Researcher: The target is a type II toxin-antitoxin system VapC family toxin from an Alphaproteobacteria bacterium.

Target sequence: MKILFDSHALFWFLYGDRRFSKRARAVIEADETISVASAVSVWEFANKFRLGKWPEANHIANFFLETMAEQGMEVLPISAPHAQRAGLIEGAHRDPFDRMLAAQSQIEQMPLVTADPAFKAFGIRTIW

Starting nanobody, numbered sequentially: EVQLLESGGGLVQPGGSLRLSCAASGRTSDILAMAWFRQAPGKERELVSEIMRRGRKNYADSVKGRFTISRDNSKNTLYLQMNSLKPEDTAVYYCNALVQEDDGIKLYWGQGTLVTVSS

In silico complex, binder last:
């Protein structure tokens, strides 16, 4: 089973933050589970760091690909179908990073690891 | 909160070595990651190396094979061993730390230590 991380869940998982769900960690650690990180997450880390909105992301923004390789995580690129779906998806959610993650979760049929209940409005399966 | 103090900078000839230290004090058990950054005159601050709490290390391409990051948890001290130094390594080197606090992860910086690589 492939699972997709939202950006905050990925950050918490990588740095060992106490807020990361014990249940989600158990799913991630199952032998059959393949962890996937979206290219949108590195864009979110880098963009929010540059804007001063997420200063703590400066480490992962600089070492994203190296960290994904060391963790054995797949990196999912953004495709034109992903971008089209993200732009057209109905729902109140306005954050373009979250809309992209929801679109990728739908198209690639991967549950999204997230603590944010707002993702339920996209009709995707979430793990937490 | 965490306080960080760098030391070990100085003047060294090309090809030489230095070891930088960053002493951490305060809530050091809550440190999630520590890193070295550097800022050369007229340039933006750049990430040099990071070490995570579980020991994972990352390096910028420009320093791979020459620099080694390490941490001594018993002394709460971060190290950067710099070998085969080049004039382009001249910079102020800063330590920082990501720290778990009640209201989230916070970033703390040291004051910096100057490294000059010159003939």
């Amino acid at each position: 089973m492939k699972i997709l991380f939202d950006s905050h869940a990925l950050f918490w998982f990588l740095y060992g933050d106490r807020r990361f769900s014990k249940r989600a960690r158990a799913v991630i650690e199952a032998d059959e589970t393949i962890s996937v990180a979206s290219a949108v997450s590195v864009w979110e880390f880098a963009n929010k760091f540059r804007l001063g909105k997420w200063p703590e992301a400066n480490h992962i923004a600089n070492f994203f690909l190296e960290t994904m390789a060391e963790q054995g995580m797949e990196v999912l690129p953004i495709s034109a179908p992903h971008a089209q779906r993200a732009g057209l998806i109905e729902g109140a959610h306005r954050d373009p990073f979250d809309r992209m993650l929801a679109a990728q979760s739908q198209i690639e049929q991967m549950p999204l690891v997230t603590a944010d209940p707002a993702f339920k409005a996209f009709g995707i399966r979430t793990i937490w | 909160e965490v306080q960080l103090l760098e030391s070990g900078g100085g003047l060294v000839q090309p090809g030489g070595s230095l070891r930088l230290s960053c002493a951490a004090s305060g809530r050091t058990s809550d440190i999630l990651a520590m890193a070295w950054f550097r800022q050369a005159p007229g340039k933006e601050r750049e990430l040099v190396s990071e070490i995570m709490r579980r020991g994972r290390k990352n390096y910028a391409d420009s320093v791979k094979g020459r620099f080694t990051i390490s941490r001594d948890n018993s002394k709460n001290t971060l190290y950067l061993q710099m070998n085969s130094l080049k004039p382009e390594d001249t910079a102020v080197y800063y330590c920082n730390a990501l720290v778990q606090e009640d209201d989230g992860i916070k970033l703390y910086w040291g004051q910096g230590t100057l490294v000059t690589v010159s003939s």

Modeller: All structures and outcomes here are computed predictions, not measurements, and real binding may differ.

Researcher: Would changing the binder's glycine 104 to glutamine make it better?

Modeller: Probably not; predicted binding looks unchanged. Either residue at this CDR3 position only grazes target Arg19. Nearby, binder Gln100 and Asp103 gain hydrogen bonds to target Asp17 and Arg19, with no clear benefit.

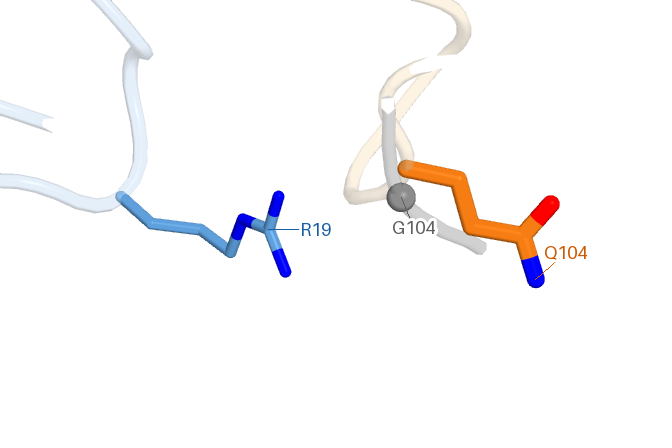
Glycine 104 to glutamine near target Arg19, with the old side chain gray, the new one orange and target residues blue. In every panel, a dashed line is a polar contact in that particular model; a bond that most other predictions lack is treated as absent in the text.

Researcher: How does leucine 107 to valine affect recognition of the target?

Modeller: Predicted recognition is essentially the same. In CDR3, leucine rests against target Pro55, while valine touches Glu56 too. Binder Ala35 loses contact with target His59, among other small shifts. We keep the starting design.

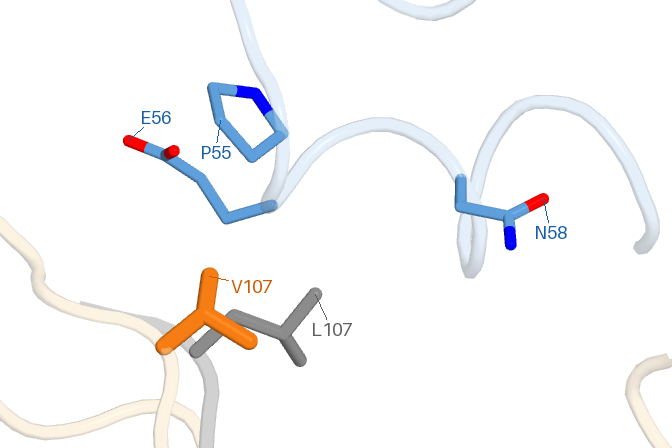
Leucine 107 to valine, with target Pro55, Glu56 and Asn58.

Researcher: Is the alanine 33 to methionine variant a stronger binder?

Modeller: No, it's predicted to be weaker. This CDR1 alanine sits against target Tyr15, and with methionine the binder has no reliable placement. There may be too little room for a long side chain.

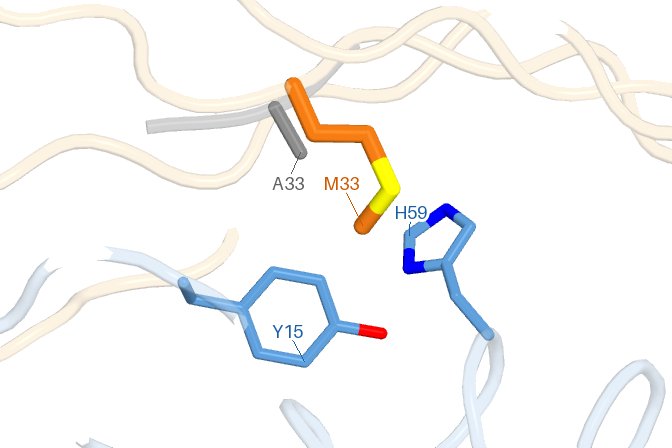
Alanine 33 to methionine, with target Tyr15 and His59.

Researcher: Would arginine 56 to phenylalanine, together with valine 99 to isoleucine, be a gain or a loss?

Modeller: A large predicted gain, and this candidate becomes the working design. In CDR2, arginine lies against target Glu70 and Gln71, forming a salt bridge with Glu70. Phenylalanine gives that up and rests on Thr67 and Glu70, perhaps covering their nonpolar carbons. Binder position 99, in CDR3, makes no lasting target contact either way. Since the changes come together, neither can take the credit alone.

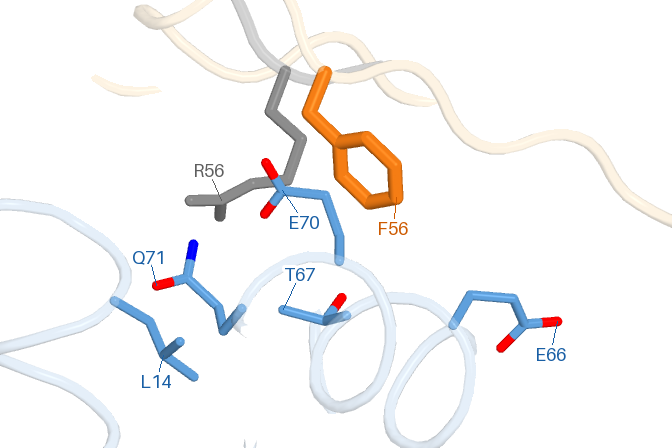
Arginine 56 to phenylalanine, with target residues including Thr67, Glu70 and Gln71.

Researcher: Is phenylalanine 56 to leucine beneficial, detrimental or neutral?

Modeller: Neutral, in the prediction. Leucine covers the same target residues, Thr67 and Glu70, suggesting that a hydrophobic side chain serves here without being aromatic. Phenylalanine stays.

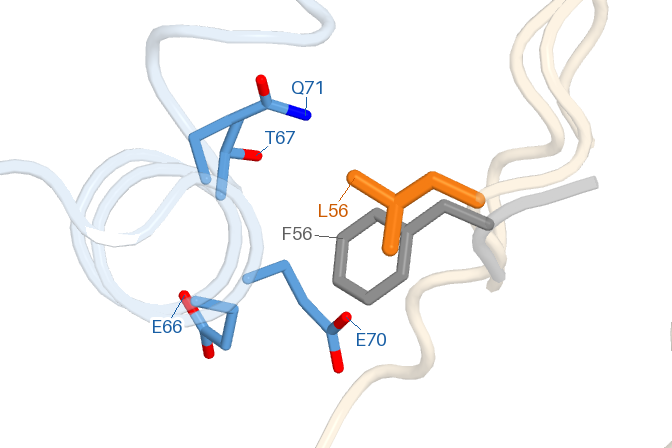
Phenylalanine 56 to leucine, with target residues including Thr67 and Glu70.

Researcher: Would alanine 33 to aspartate plus glutamine 100 to tyrosine make the binder better?

Modeller: Probably not; predicted binding looks much worse. Aspartate keeps the contact with target Tyr15 and hydrogen-bonds to target His59, but binder Glu50 loses its own bond to that histidine. In CDR3, tyrosine still lies against target Asp17 and Arg18 but lacks glutamine's hydrogen bond to the Arg18 backbone. Either disruption could be responsible, and both changes are dropped.

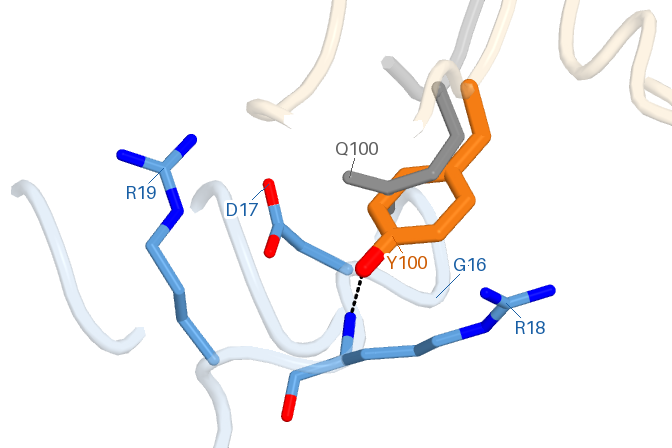
Glutamine 100 to tyrosine, with target Gly16, Asp17, Arg18 and Arg19.

Researcher: What does glutamate 101 to aspartate do to recognition?

Modeller: It's expected to stay about the same. Both acidic side chains only brush target Arg18, so shortening this CDR3 residue probably matters little. Glutamate stays.

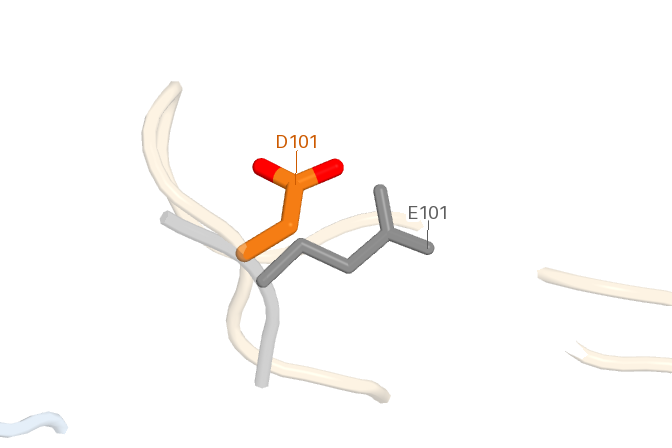
Glutamate 101 to aspartate, with no target residue close enough to be drawn.

Researcher: Does the tyrosine 59 to valine variant bind more strongly?

Modeller: No, it's predicted to bind about as well. This CDR2 position makes only glancing contact with target Phe63, with or without the ring. The working design keeps tyrosine.

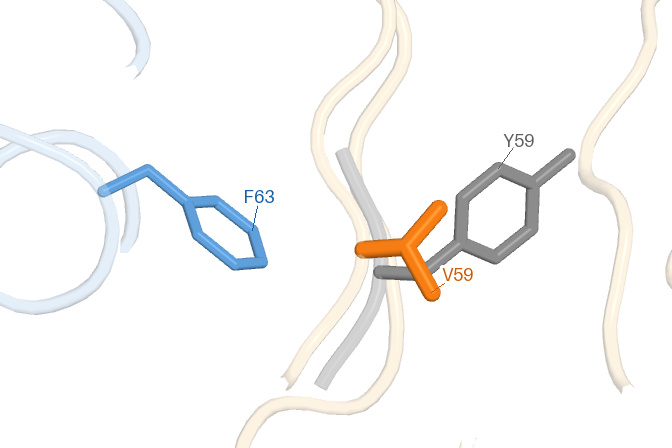
Tyrosine 59 to valine, with target Phe63.

Researcher: Would phenylalanine 56 to asparagine with isoleucine 105 to alanine be a gain or a loss?

Modeller: A predicted loss. Asparagine still touches target Glu70 but leaves Thr67. In CDR3, isoleucine meets target Phe11 and Asp17, whereas alanine only skims Asp17, Arg19 and Glu56. Binder Leu32 and Leu98 also lose contact with target Tyr15 and His59, respectively. Reduced hydrophobic coverage is a plausible cause, though I can't separate the changes. Neither is kept.

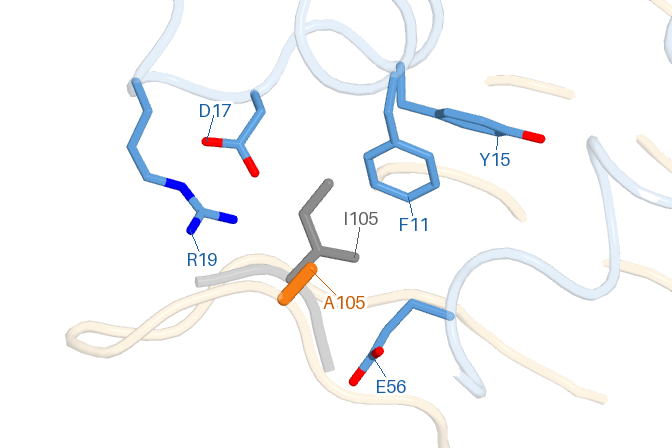
Isoleucine 105 to alanine, with target Phe11, Tyr15, Asp17, Arg19 and Glu56.

Researcher: Which label fits isoleucine 105 to lysine: beneficial, detrimental or neutral?

Modeller: Strongly detrimental, as modelled. Isoleucine's contacts with target Phe11 and Asp17 give way to a complex with no dependable arrangement. Despite the acidic target residues nearby, a long, charged side chain seems a poor fit beside Phe11.

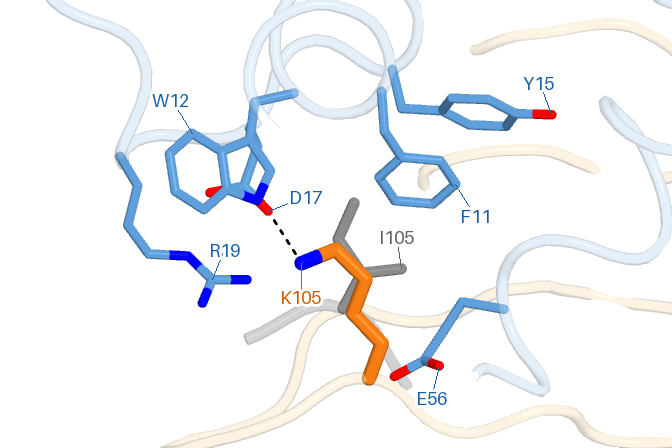
Isoleucine 105 to lysine, with target residues including Phe11, Asp17 and Glu56.

Researcher: Would glutamine 100 to lysine and glycine 104 to threonine together improve the binder?

Modeller: Probably not; the prediction is far worse, and the binder's position becomes uncertain. Glutamine lies against target Asp17 and Arg18, bonding to the latter's backbone, while glycine is only just in reach of target Arg19. Lysine might be repelled by those arginines, or threonine might strain the loop; this pair can't tell us which.

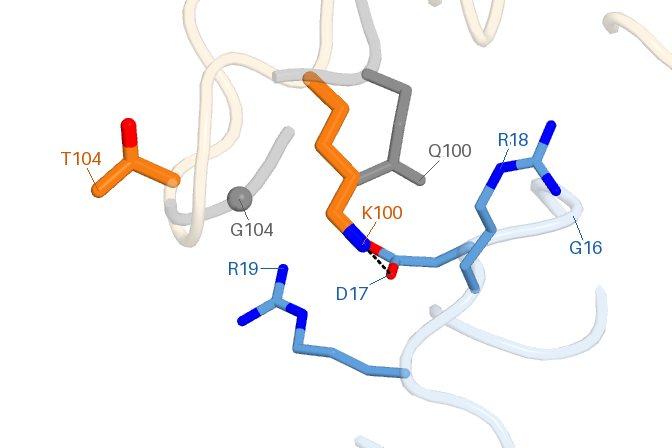
Glutamine 100 to lysine and glycine 104 to threonine, with target Gly16, Asp17, Arg18 and Arg19.

Researcher: How does leucine 107 to valine affect recognition in the current working design?

Modeller: Predicted recognition improves, and valine joins the working design. As before, it adds target Glu56 to leucine's contact with Pro55, and binder Ala35 leaves target His59. This time, binder Asn58 also gains a hydrogen bond to target Thr67. The same change was neutral earlier, so its benefit may depend on Phe56 and Ile99 being present in the binder.

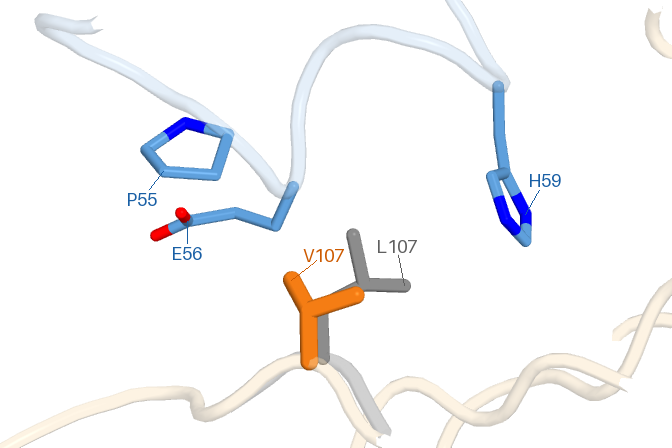
Leucine 107 to valine, with target Pro55, Glu56 and His59.

Researcher: Is the leucine 32 to isoleucine variant a stronger binder?

Modeller: No, it's predicted to be much weaker. Both residues touch target Tyr15 from CDR1, but binder Glu50 stops packing against that ring. The hydrogen bonds from binder Asn58 to target Thr67 and binder Gln100 to target Asp17 also disappear. Branching closer to the backbone may shift how the whole binder sits. Leucine stays.

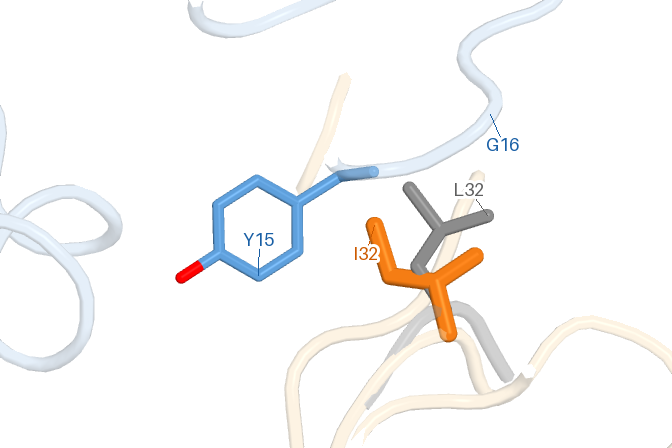
Leucine 32 to isoleucine, with target Tyr15 and Gly16.

Researcher: Would tyrosine 59 to phenylalanine be a gain or a loss?

Modeller: Neither, by the prediction, so it isn't adopted. Contact with target Phe63 remains marginal without the hydroxyl. Together with the valine result, this suggests a tolerant position.

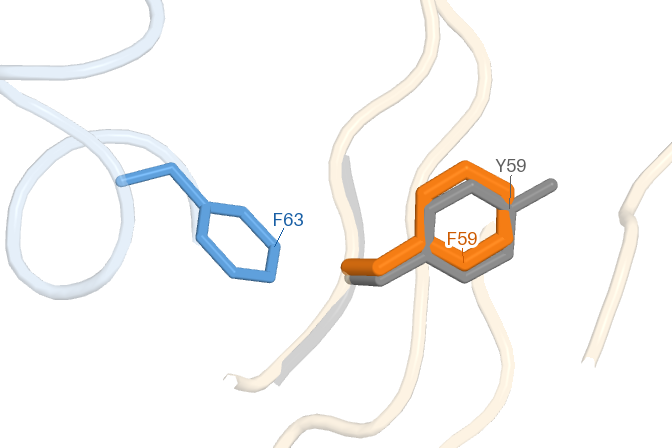
Tyrosine 59 to phenylalanine, with target Phe63.

Researcher: Would you call isoleucine 105 to valine beneficial, detrimental or neutral?

Modeller: Beneficial, as computed, and it enters the working design. Isoleucine here touches target Phe11, Asp17 and Glu56; valine keeps only Glu56, while binder Gln100 gains a hydrogen bond to target Arg18. A slightly smaller hydrophobic residue may let CDR3 settle better, although the candidate containing alanine cautions against shrinking it further.

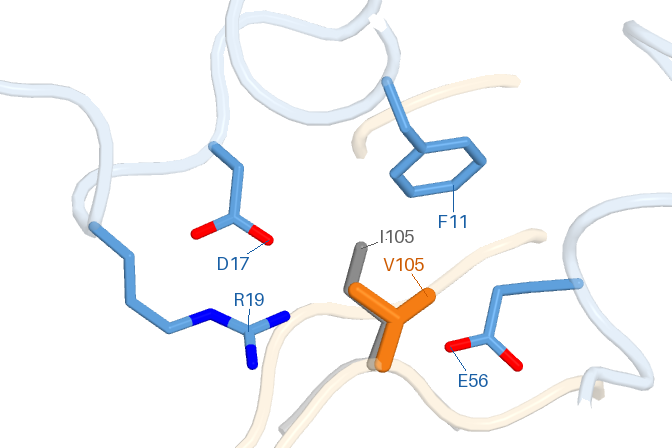
Isoleucine 105 to valine, with target Phe11, Asp17, Arg19 and Glu56.

Researcher: Would changing the binder's asparagine 58 to phenylalanine make it better?

Modeller: Probably not; predicted binding looks far worse. This CDR2 asparagine rests on target Phe63 and hydrogen-bonds to Thr67. The ring reaches target His59 and Phe63 but cannot make that bond. It may also crowd its neighbours: binder Phe37, Leu47 and Glu50 lose packing against target His59, Asn62 and Phe63, respectively.

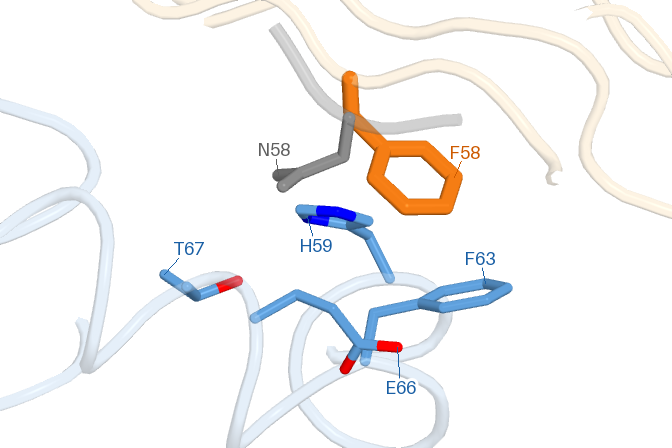
Binder asparagine 58 to phenylalanine, with target His59, Phe63, Glu66 and Thr67.

Researcher: And how does changing that asparagine 58 to leucine affect recognition?

Modeller: Predicted recognition suffers, though less than with phenylalanine. Leucine is closer to asparagine in size and touches target Phe63, Glu66 and Thr67, but it too lacks the hydrogen bond. That suggests the polar link to Thr67 is worth more than extra packing. Asparagine stays.

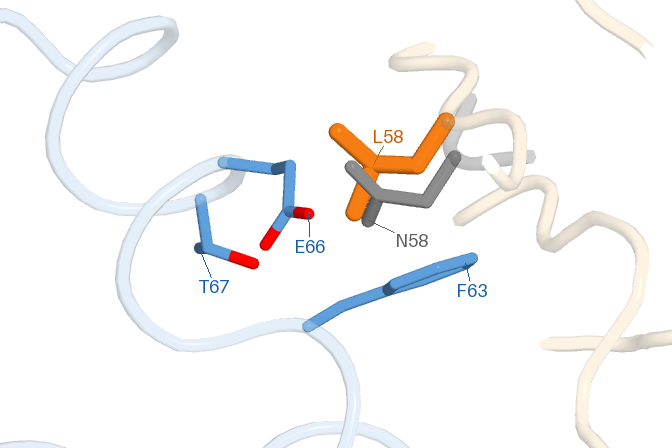
Binder asparagine 58 to leucine, with target Phe63, Glu66 and Thr67.

Researcher: Is the aspartate 30 to lysine variant a stronger binder?

Modeller: No, it's expected to be weaker. This CDR1 aspartate forms a salt bridge with target Arg18, while lysine finds no stable partner. Binder Gln100 also loses a hydrogen bond to Arg18. New contacts, from binder Met52 to target Leu14 and binder Glu101 to Arg18, apparently don't make up for reversing the charge.

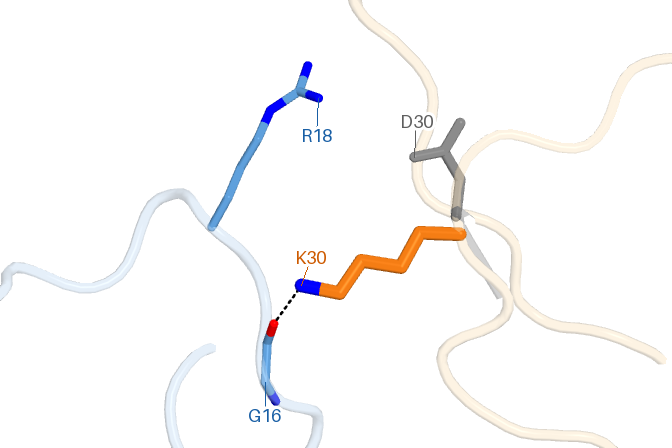
Aspartate 30 to lysine, with target Gly16 and Arg18.

Researcher: Which design is best overall?

Modeller: The one combining arginine 56 to phenylalanine, valine 99 to isoleucine, isoleucine 105 to valine and leucine 107 to valine. It's predicted to bind far better than the start, with a confidently modelled interface.

Final sequence: EVQLLESGGGLVQPGGSLRLSCAASGRTSDILAMAWFRQAPGKERELVSEIMRRGFKNYADSVKGRFTISRDNSKNTLYLQMNSLKPEDTAVYYCNALIQEDDGVKVYWGQGTLVTVSS

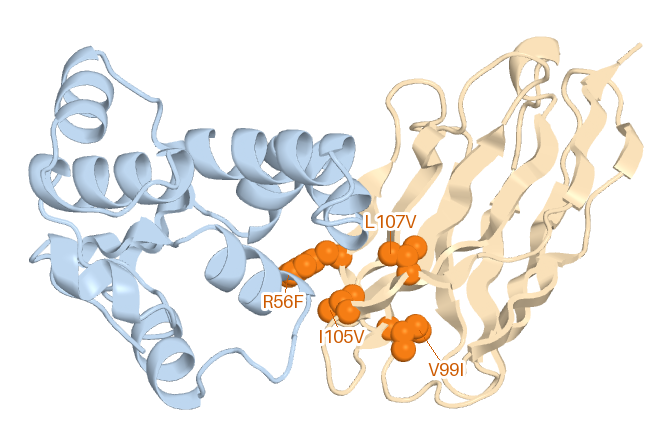
The whole final complex, with the target pale blue, the binder pale orange and side chains that differ from the start as orange spheres.

Researcher: What does this target want from a binder?

Modeller: The predictions favor close, mostly hydrophobic packing around target Tyr15, His59 and Phe63. Binder Leu32, Ala33, Phe37, Leu47, Met52 and Leu98 supply it, with hydrogen bonds from Glu50 and Asn96, though of these only positions 32 and 33 are varied here.

Target Arg18 suits an acid at binder position 30 and glutamine at 100. Along the target helix bearing Thr67 and Glu70, the predictions favor hydrogen-bonding asparagine at binder position 58 and phenylalanine or leucine at 56. Compact valines at binder positions 105 and 107 suit the area around target Pro55 and Glu56. Binder positions 59 and 101 look tolerant, as does 104 toward glutamine.

The predictions argue against lysine at binder positions 30 or 105, isoleucine at 32, extra bulk at 33, and hydrophobic replacements at 58 that give up the bond to target Thr67.